A lysine on one of the target's helices stands out at this binding site, a long, positively charged side chain beside a largely nonpolar patch. The target is a bacterial VapC family toxin from a type II toxin-antitoxin system, and the binder is a 77-residue minibinder with two helices. Every structure and outcome described here is computed rather than measured.

Target sequence: MSLTFDTGALIGLERRRHAIRKVFVTAIENDVPIVVPTVVIAEWWRRGAHEKERAAILRSVRVEALGVHTARLAGIAVGLVPGAGTIDAIVMASAALRGDTVYTSDLDDLARLRDRVPEFAAVQVLPA

Starting design: SEALKRFLRSEFKAVIRALLEFIVAKDERMKRVRREAEDDGEDDEEARRILRRLDRIERIVERIFKFYTRIYKKLLA

Structure prediction before any mutation:
């Protein structure tokens, strides 16, 4: 059992939003891995302010490098869903391959991928 | 036995999943009550009372889930 956080979930955690903060703490306390794909890190990380807090969050999560299998599945998803973002598709593909619940601030976009991509149908998506 | 341990691990995962879902569901309910109070125009004393009662009930439910997770961790140790 593991969880997947996208960029919106990480920003919500930084902003101390109540639900995602409790999810984060609960997962850590119960040894549930929180997985963050490297493409999410690329979208989220900026030089300057907040680096210390972001580094602390990064130490608490499992960072997953993008493998070819996940990347191909994400590409298939983008082809099936007009207007889908590539990072969103990678997040969903990564979660699908592990059976993760995905936490996101963009529930509608990820739900559209879940609903239209057969390989994503079982991925639970929750608001951050 | 190993069969018992597999069962307990499955139950532990189910309890943790339920707790994580409850956390989100509670937050969504609280947001909805706040939106409905704002749509009524003014600070609604009844809405604030409902929010406080919901928060208390949901804290109790959360404590029960956390108690169960601690028990399962000890049984699996």
């Amino acid at each position: 059992m593991s969880l997947t956080f996208d960029t919106g979930a990480l920003i919500g955690l930084e902003r101390r939003r109540h639900a995602i903060r409790k999810v984060f703490v609960t997962a850590i306390e119960n040894d549930v891995p929180i997985v963050v794909p490297t493409v999410v890190i690329a979208e989220w990380w900026r030089r300057g302010a907040h680096e210390k807090e972001r580094a602390a969050i990064l130490r608490s999560v499992r960072v997953e490098a993008l493998g070819v299998h996940t990347a191909r599945l994400a590409g298939i998803a983008v082809g099936l869903v007009p207007g889908a973002g590539t990072i969103d598709a990678i997040v969903m593909a990564s979660a699908a391959l592990r059976g993760d619940t995905v936490y996101t601030s963009d529930l509608d976009d990820l739900a559209r991928l879940r609903d239209r991509v057969p390989e994503f149908a079982a991925v639970q998506v929750l608001p951050a | 036995s190993e069969a018992l341990k597999r069962f307990l691990r499955s139950e532990f995962k189910a309890v943790i999943r339920a707790l994580l879902e409850f956390i989100v569901a509670k937050d969504e309910r609280m947001k909805r009550v706040r939106r409905e109070a704002e749509d009524d125009g003014e600070d609604d004393e009844e809405a604030r009372r409902i929010l406080r009662r919901l928060d208390r009930i949901e804290r109790i439910v959360e404590r029960i889930f956390k108690f169960y997770t601690r028990i399962y961790k000890k049984l699996l140790a």

At the start, binder helix 1 lays I16, L19, L20, I23 and V24 across the target, and E62 on helix 2 forms a salt bridge with that lysine, target K22. All mutations are in the binder, and each trial builds on the best design so far.

Trial 1, R17→Q + E62→K, is likely to be very detrimental to binding relative to the starting design. Binder R17 only grazed target M1, whereas E62 paired with target K22. The variant cannot be placed reliably, so its contacts are unknown, but repulsion between the two lysines is a plausible cause.

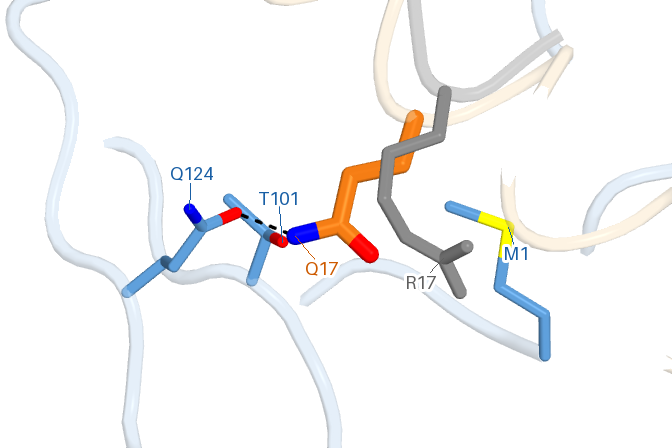
Binder R17→Q near target M1, T101 and Q124, with the old side chain gray, the new one orange and target residues blue. In every panel, a dashed line is a polar contact in that particular model; the text follows the consensus of the predictions, so the two can differ.

Trial 2, I16→V + E62→R: a worse binder, by prediction. The smaller valine still rests on target M1 and N30, but arginine replaces the salt bridge with a positive charge near target K22. Binder R17 gains hydrogen bonds to target T101 and Q124, and binder K13 leaves target M1. The charge reversal is the likelier culprit, though it is not isolated.

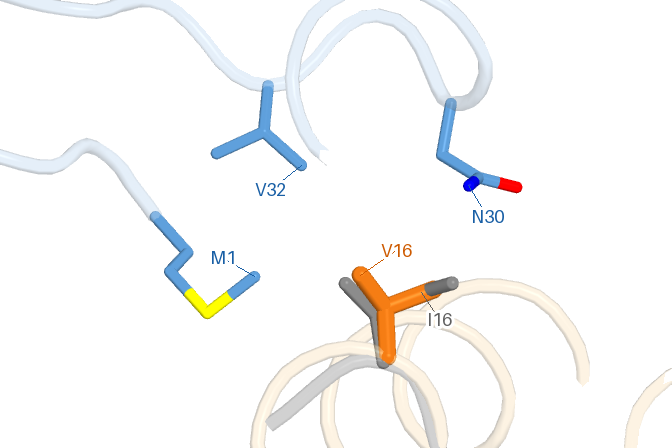
Binder I16→V with target M1, N30 and V32.

In trial 3, F12→M + L20→F, modelled engagement of the target wanes. Binder L20 sat against target L3, V23 and T26. The phenylalanine reaches target A19, V23, Y103 and L126 through A128 in a shifted pose, while the methionine settles on target N30. Binder I16 moves from target M1 and N30 to V23 and T26, and binder L19 loses its contact. The ring may be too bulky for the original seating.

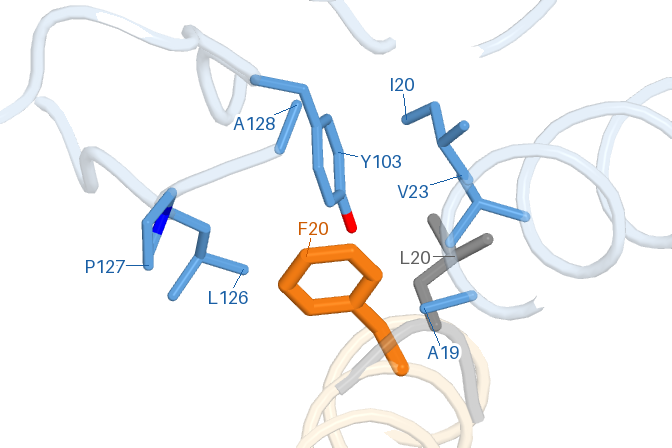
Binder L20→F near target A19, V23, Y103 and P127, with the old binder laid onto the new pose.

In trial 4, V24→Y + K26→A, predicted affinity decreases sharply. The tyrosine keeps valine's contact with target P127, hydrogen-bonds to its backbone and reaches target A19, V23 and Y103. The alanine gives up a faint touch on target H18. Binder K13 and E28 lose target M1 and P127 respectively, so the ring's local gains may come at the expense of the wider fit.

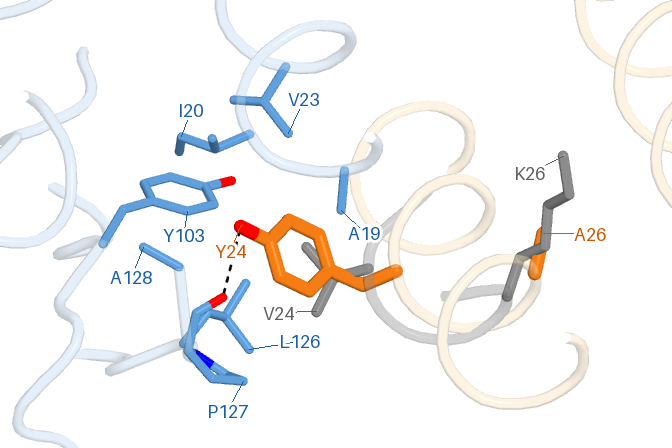
Binder V24→Y + K26→A near target A19, V23, Y103 and P127.

In trial 5, the E28→D variant is expected to bind less strongly than the best design so far. Aspartate keeps the charge but is one carbon shorter, and it no longer holds against target P127. A new hydrogen bond from binder E58 to target H18 does not make up the difference, suggesting that reach matters at position 28.

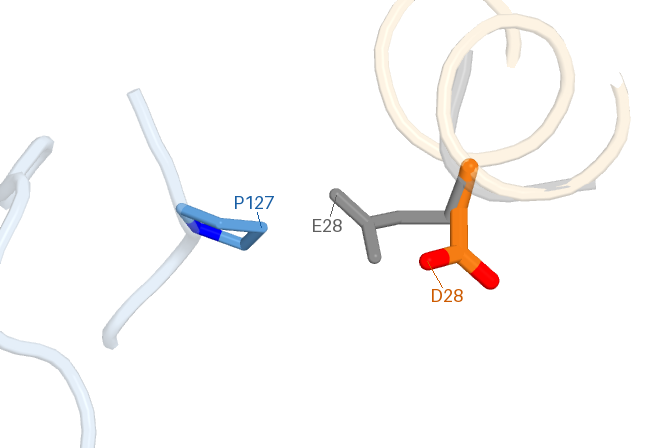
Binder E28→D with target P127.

In trial 6, affinity with R17→H + K73→R is estimated to be far lower than that of the best design so far. Both original residues made only glancing contact. Now the histidine leans on target M1, the arginine bonds to the backbone of target N30 and forms a salt bridge with target D31, and binder E58 bonds to target H18. These gains do not explain the result.

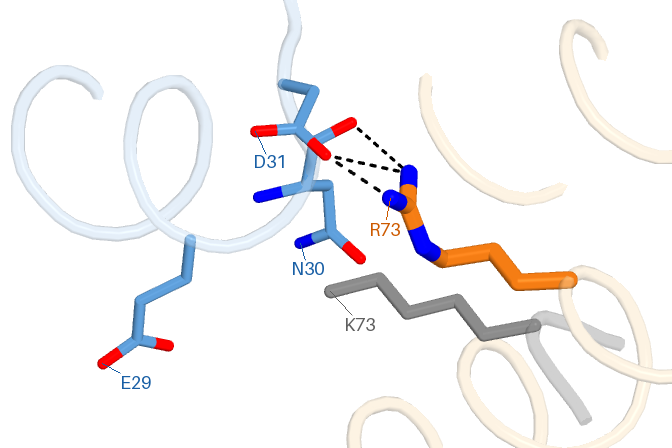
Binder K73→R with target E29, N30 and D31.

Trial 7, I23→M + K26→Y, is predicted to be strongly detrimental to binding. Binder I23 nestled among target A19, K22 and T26, while binder K26 just brushed target H18. No dependable pose emerges for the variant. Flexible methionine may fill the space less well than branched isoleucine, or the tyrosine may crowd the edge.

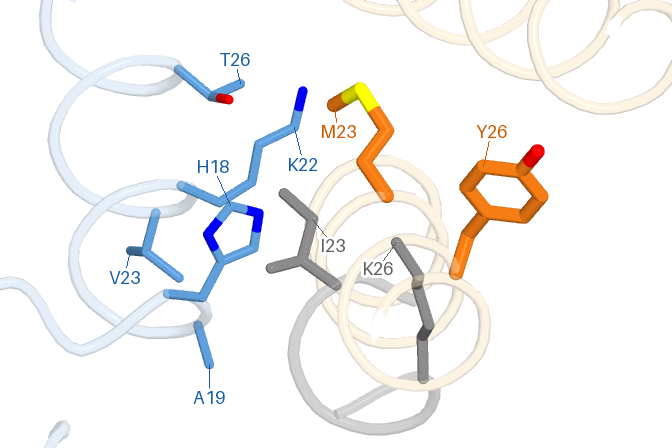
Binder I23→M + K26→Y near target H18, A19, K22 and T26.

Trial 8, I16→V + K73→Y: a much worse binder, as computed. Binder I16 lay on target M1 and N30, and binder K73 skimmed target E29 and N30. The variant's placement is too uncertain to explain the loss. Valine at 16 has now appeared in two losing pairs, but never alone.

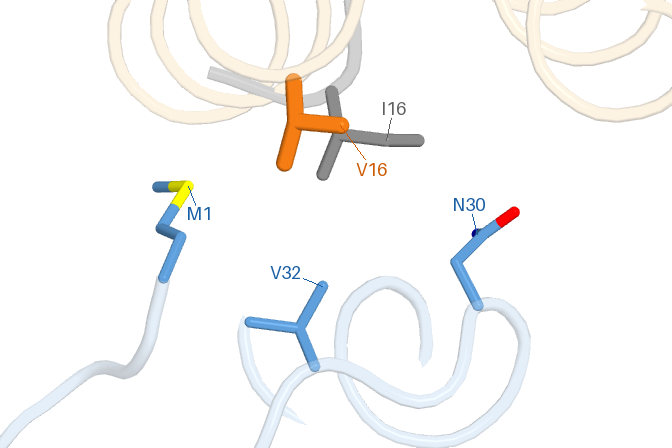
Binder I16→V beside target M1, N30 and V32.

In trial 9, R17→Q, modelled engagement persists essentially unchanged. Glutamine sits more firmly on target M1 than arginine did and hydrogen-bonds to target Q124, while binder F12 meets target N30. The mutation is not kept, but its neutrality points to E62→K as the probable problem in trial 1.

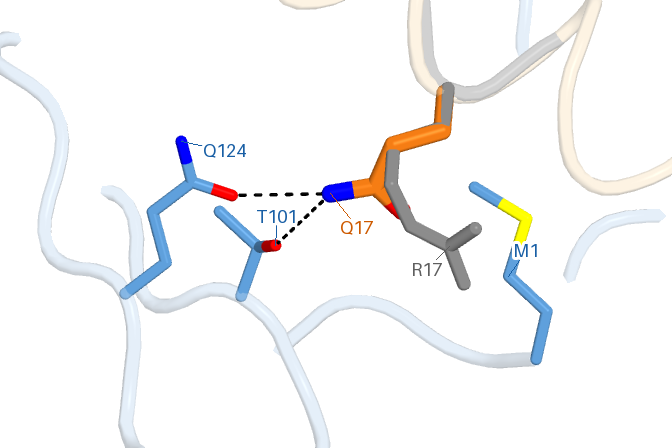
Binder R17→Q with target M1, T101 and Q124.

In trial 10, K13→E + E21→N, predicted affinity increases. Glutamate at 13 keeps the contact with target M1, and the shorter asparagine keeps the hydrogen bond to target Q124 without pressing against it. Binder K31 also comes near the similarly charged target R17. The contacts offer no clear reason for the gain, and neither mutation can take sole credit. Both are carried forward.

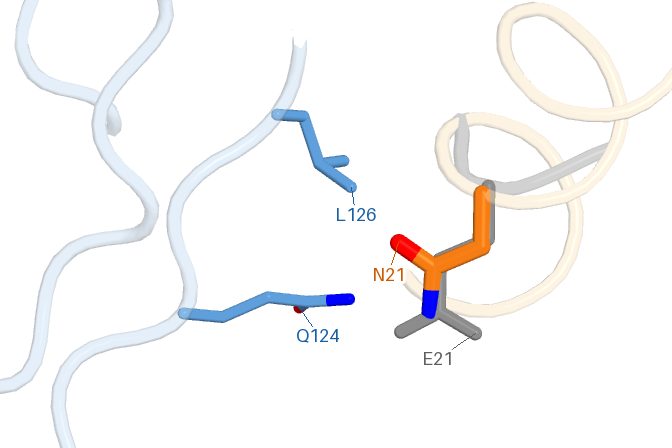
Binder E21→N with target Q124 and L126.

In trial 11, the R17→Q + D40→G variant is expected to bind about as strongly as the best design so far. Glutamine keeps arginine's contact with target M1 and adds a hydrogen bond to target T101, and binder K31 is no longer near target R17. Position 40 makes no lasting contact in either form. Neither mutation is kept.

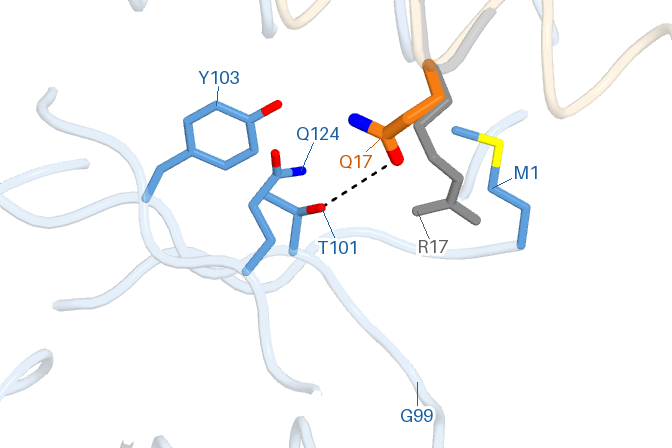
Binder R17→Q near target M1, T101 and Q124.

In trial 12, affinity with K26→V + D43→G is estimated to be higher than that of the best design so far. In that design binder K26 lies close to target K22, and valine removes the like charge without making a steady contact itself. Binder D27 now meets target H18, binder E58 bonds to H18 and lies against target K22, and binder K31 parts from target R17. Relief of repulsion is a reasonable explanation, though glycine in the loop, which stays off the target, may also contribute. Both are carried forward.

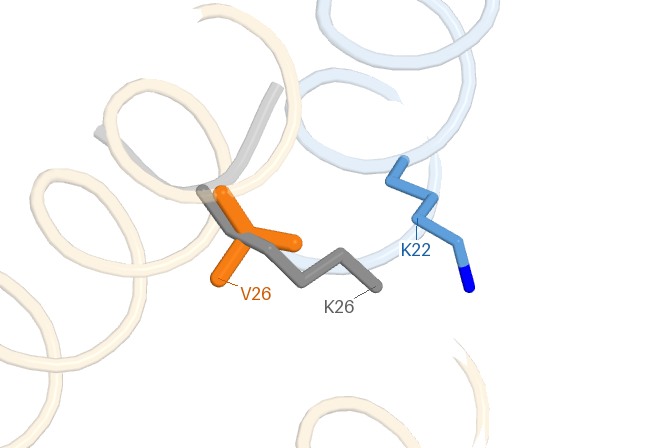
Binder K26→V with target K22.

Trial 13, F12→R + K73→N, is predicted to be neutral for binding. The arginine exchanges phenylalanine's packing against target N30 for a hydrogen bond to its backbone. The asparagine loses lysine's bonds to target E29 and N30, while binder E58 draws against target H18. Gains and losses may cancel, or this edge may matter little. Neither mutation is kept.

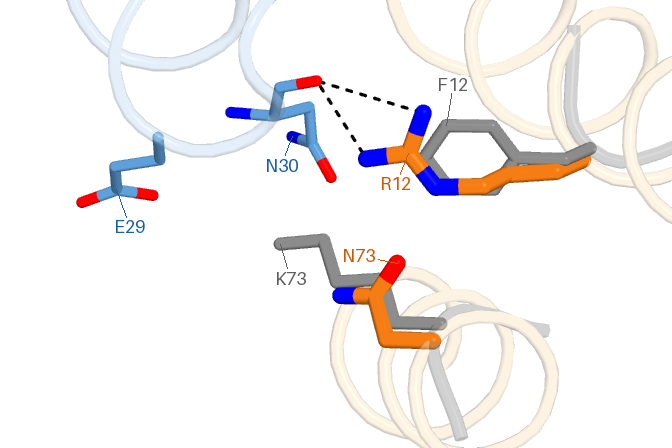
Binder F12→R + K73→N with target E29 and N30.

Trial 14, L19→H: a better binder, by prediction. Leucine rested on target T26, which histidine hardly reaches. Binder F65 now lies against T26 instead, and binder E58 adds packing with target H18. The gain belongs to this one mutation, perhaps because it lets helix 2 settle closer to the target. It is carried forward.

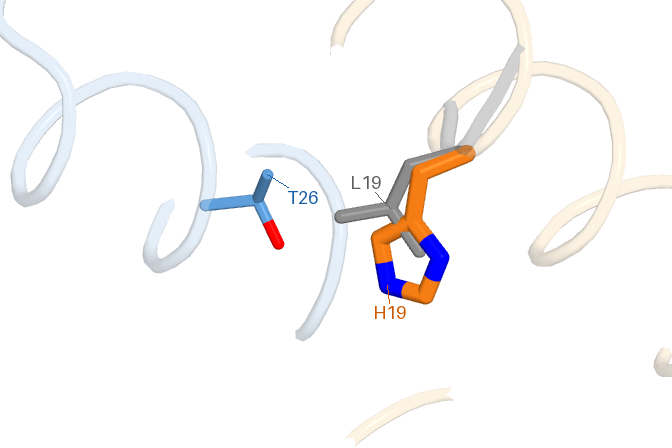
Binder L19→H with target T26.

In trial 15, E62→L + K66→L, modelled engagement falls away steeply. Binder E62 supplied the salt bridge to target K22, and binder K66 only grazed target E29. The variant has no trustworthy pose, but leucine cannot pair with a charge. Loss of that bridge fits all three substitutions tried at 62, although each came with a second mutation.

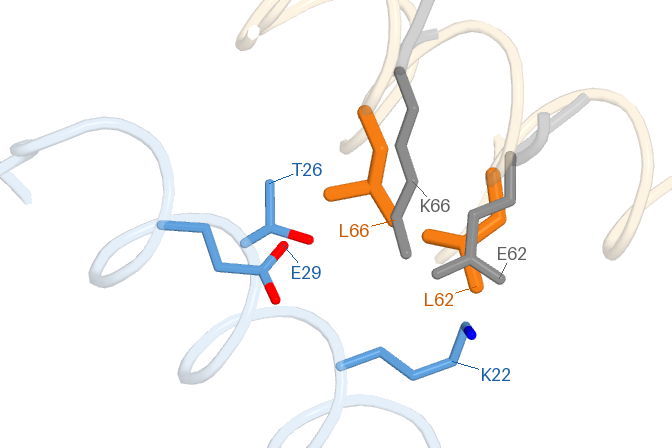
Binder E62→L + K66→L near target K22, T26 and E29, with the variant laid onto the earlier design's pose.

In trial 16, R17→Q, predicted affinity is maintained. Like arginine, glutamine lies on target M1, and it adds a hydrogen bond to target T101. Such a bond may merely replace one to water, which would explain the lack of benefit. Binder R17 stays.

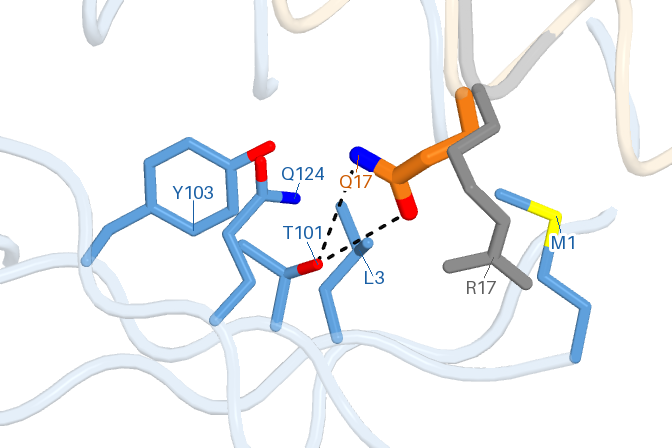
Binder R17→Q near target M1, L3 and T101.

In trial 17, the I16→M + K73→N variant is expected to bind far less strongly than the best design so far. Binder I16 spanned target M1, N30 and V32, but methionine retains only M1. The asparagine bonds to the backbone of target D31 in place of E29 and N30. Binder L20 loses target V23, and binder I23 loses target A19 and K22, despite new contacts from binder R17, V24 and D27. Since K73→N was tolerated in trial 13, albeit in a different setting, suspicion falls on methionine unseating the helix.

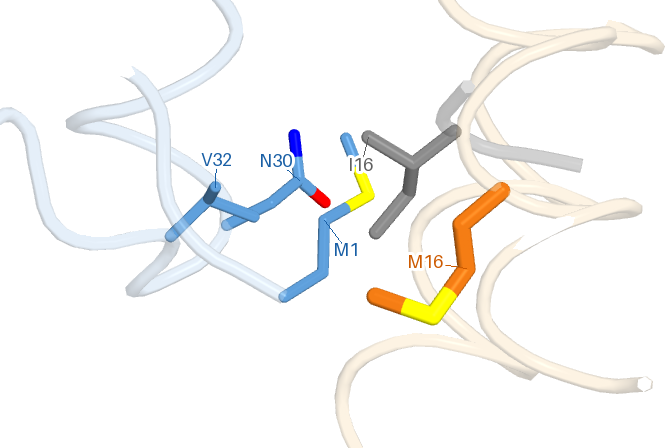
Binder I16→M with target M1, N30 and V32.

In trial 18, affinity with F12→R + R17→Q is estimated to be close to that of the best design so far. Arginine at 12 bonds to the backbone of target N30, a residue the phenylalanine only skimmed, and glutamine stays on target M1 while bonding to target T101. Binder K73 loses target E29 and N30, again suggesting that these edge contacts are exchangeable. Neither mutation is kept.

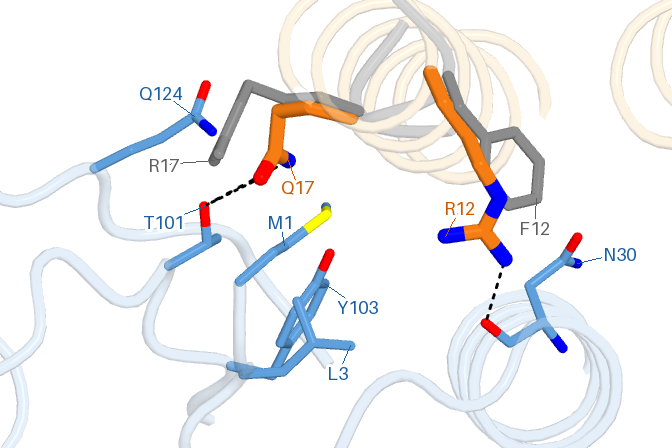
Binder F12→R + R17→Q near target M1, N30 and T101.

The best design overall comes from trial 14 and carries K13→E + L19→H + E21→N + K26→V + D43→G. It is predicted to bind far better than the start, and its interface is modelled with confidence.

Final design: SEALKRFLRSEFEAVIRAHLNFIVAVDERMKRVRREAEDDGEGDEEARRILRRLDRIERIVERIFKFYTRIYKKLLA

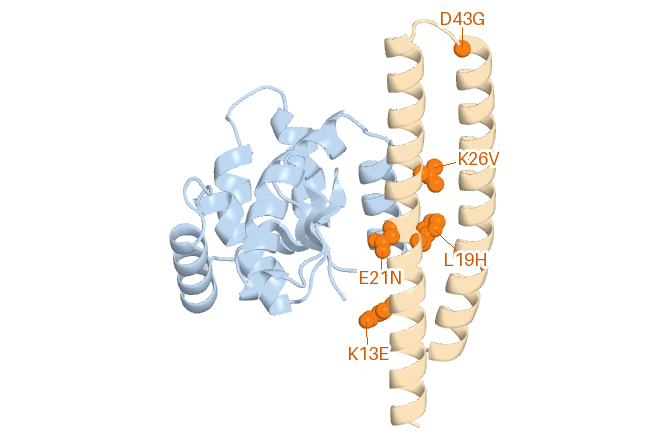
The whole final complex, with the target pale blue, the binder pale orange and side chains that differ from the start as orange spheres.

Against this target, the predictions favor a row of branched aliphatic side chains on binder helix 1: I16 against target M1, N30 and V32, L20 against target L3, V23 and T26, I23 against target A19 and K22, and V24 against target L126 and P127. Around target K22 and H18 they favor acidic partners, especially binder E62, supported by D27 and E58, with valine rather than lysine at 26. They also favor histidine at 19, with binder F65 covering target T26, and a glutamate at 28 long enough to reach target P127. Binder E13 and N21, favored as a pair, meet target M1 and Q124, while positions 12, 17 and 73 tolerate some polar replacements without gaining from them.

The changes to avoid, judged mostly from paired mutations, are a positive or nonpolar residue at binder position 62, aromatic rings at 20 or 24, methionine at 16 or 23, and shorter side chains at 16 or 28.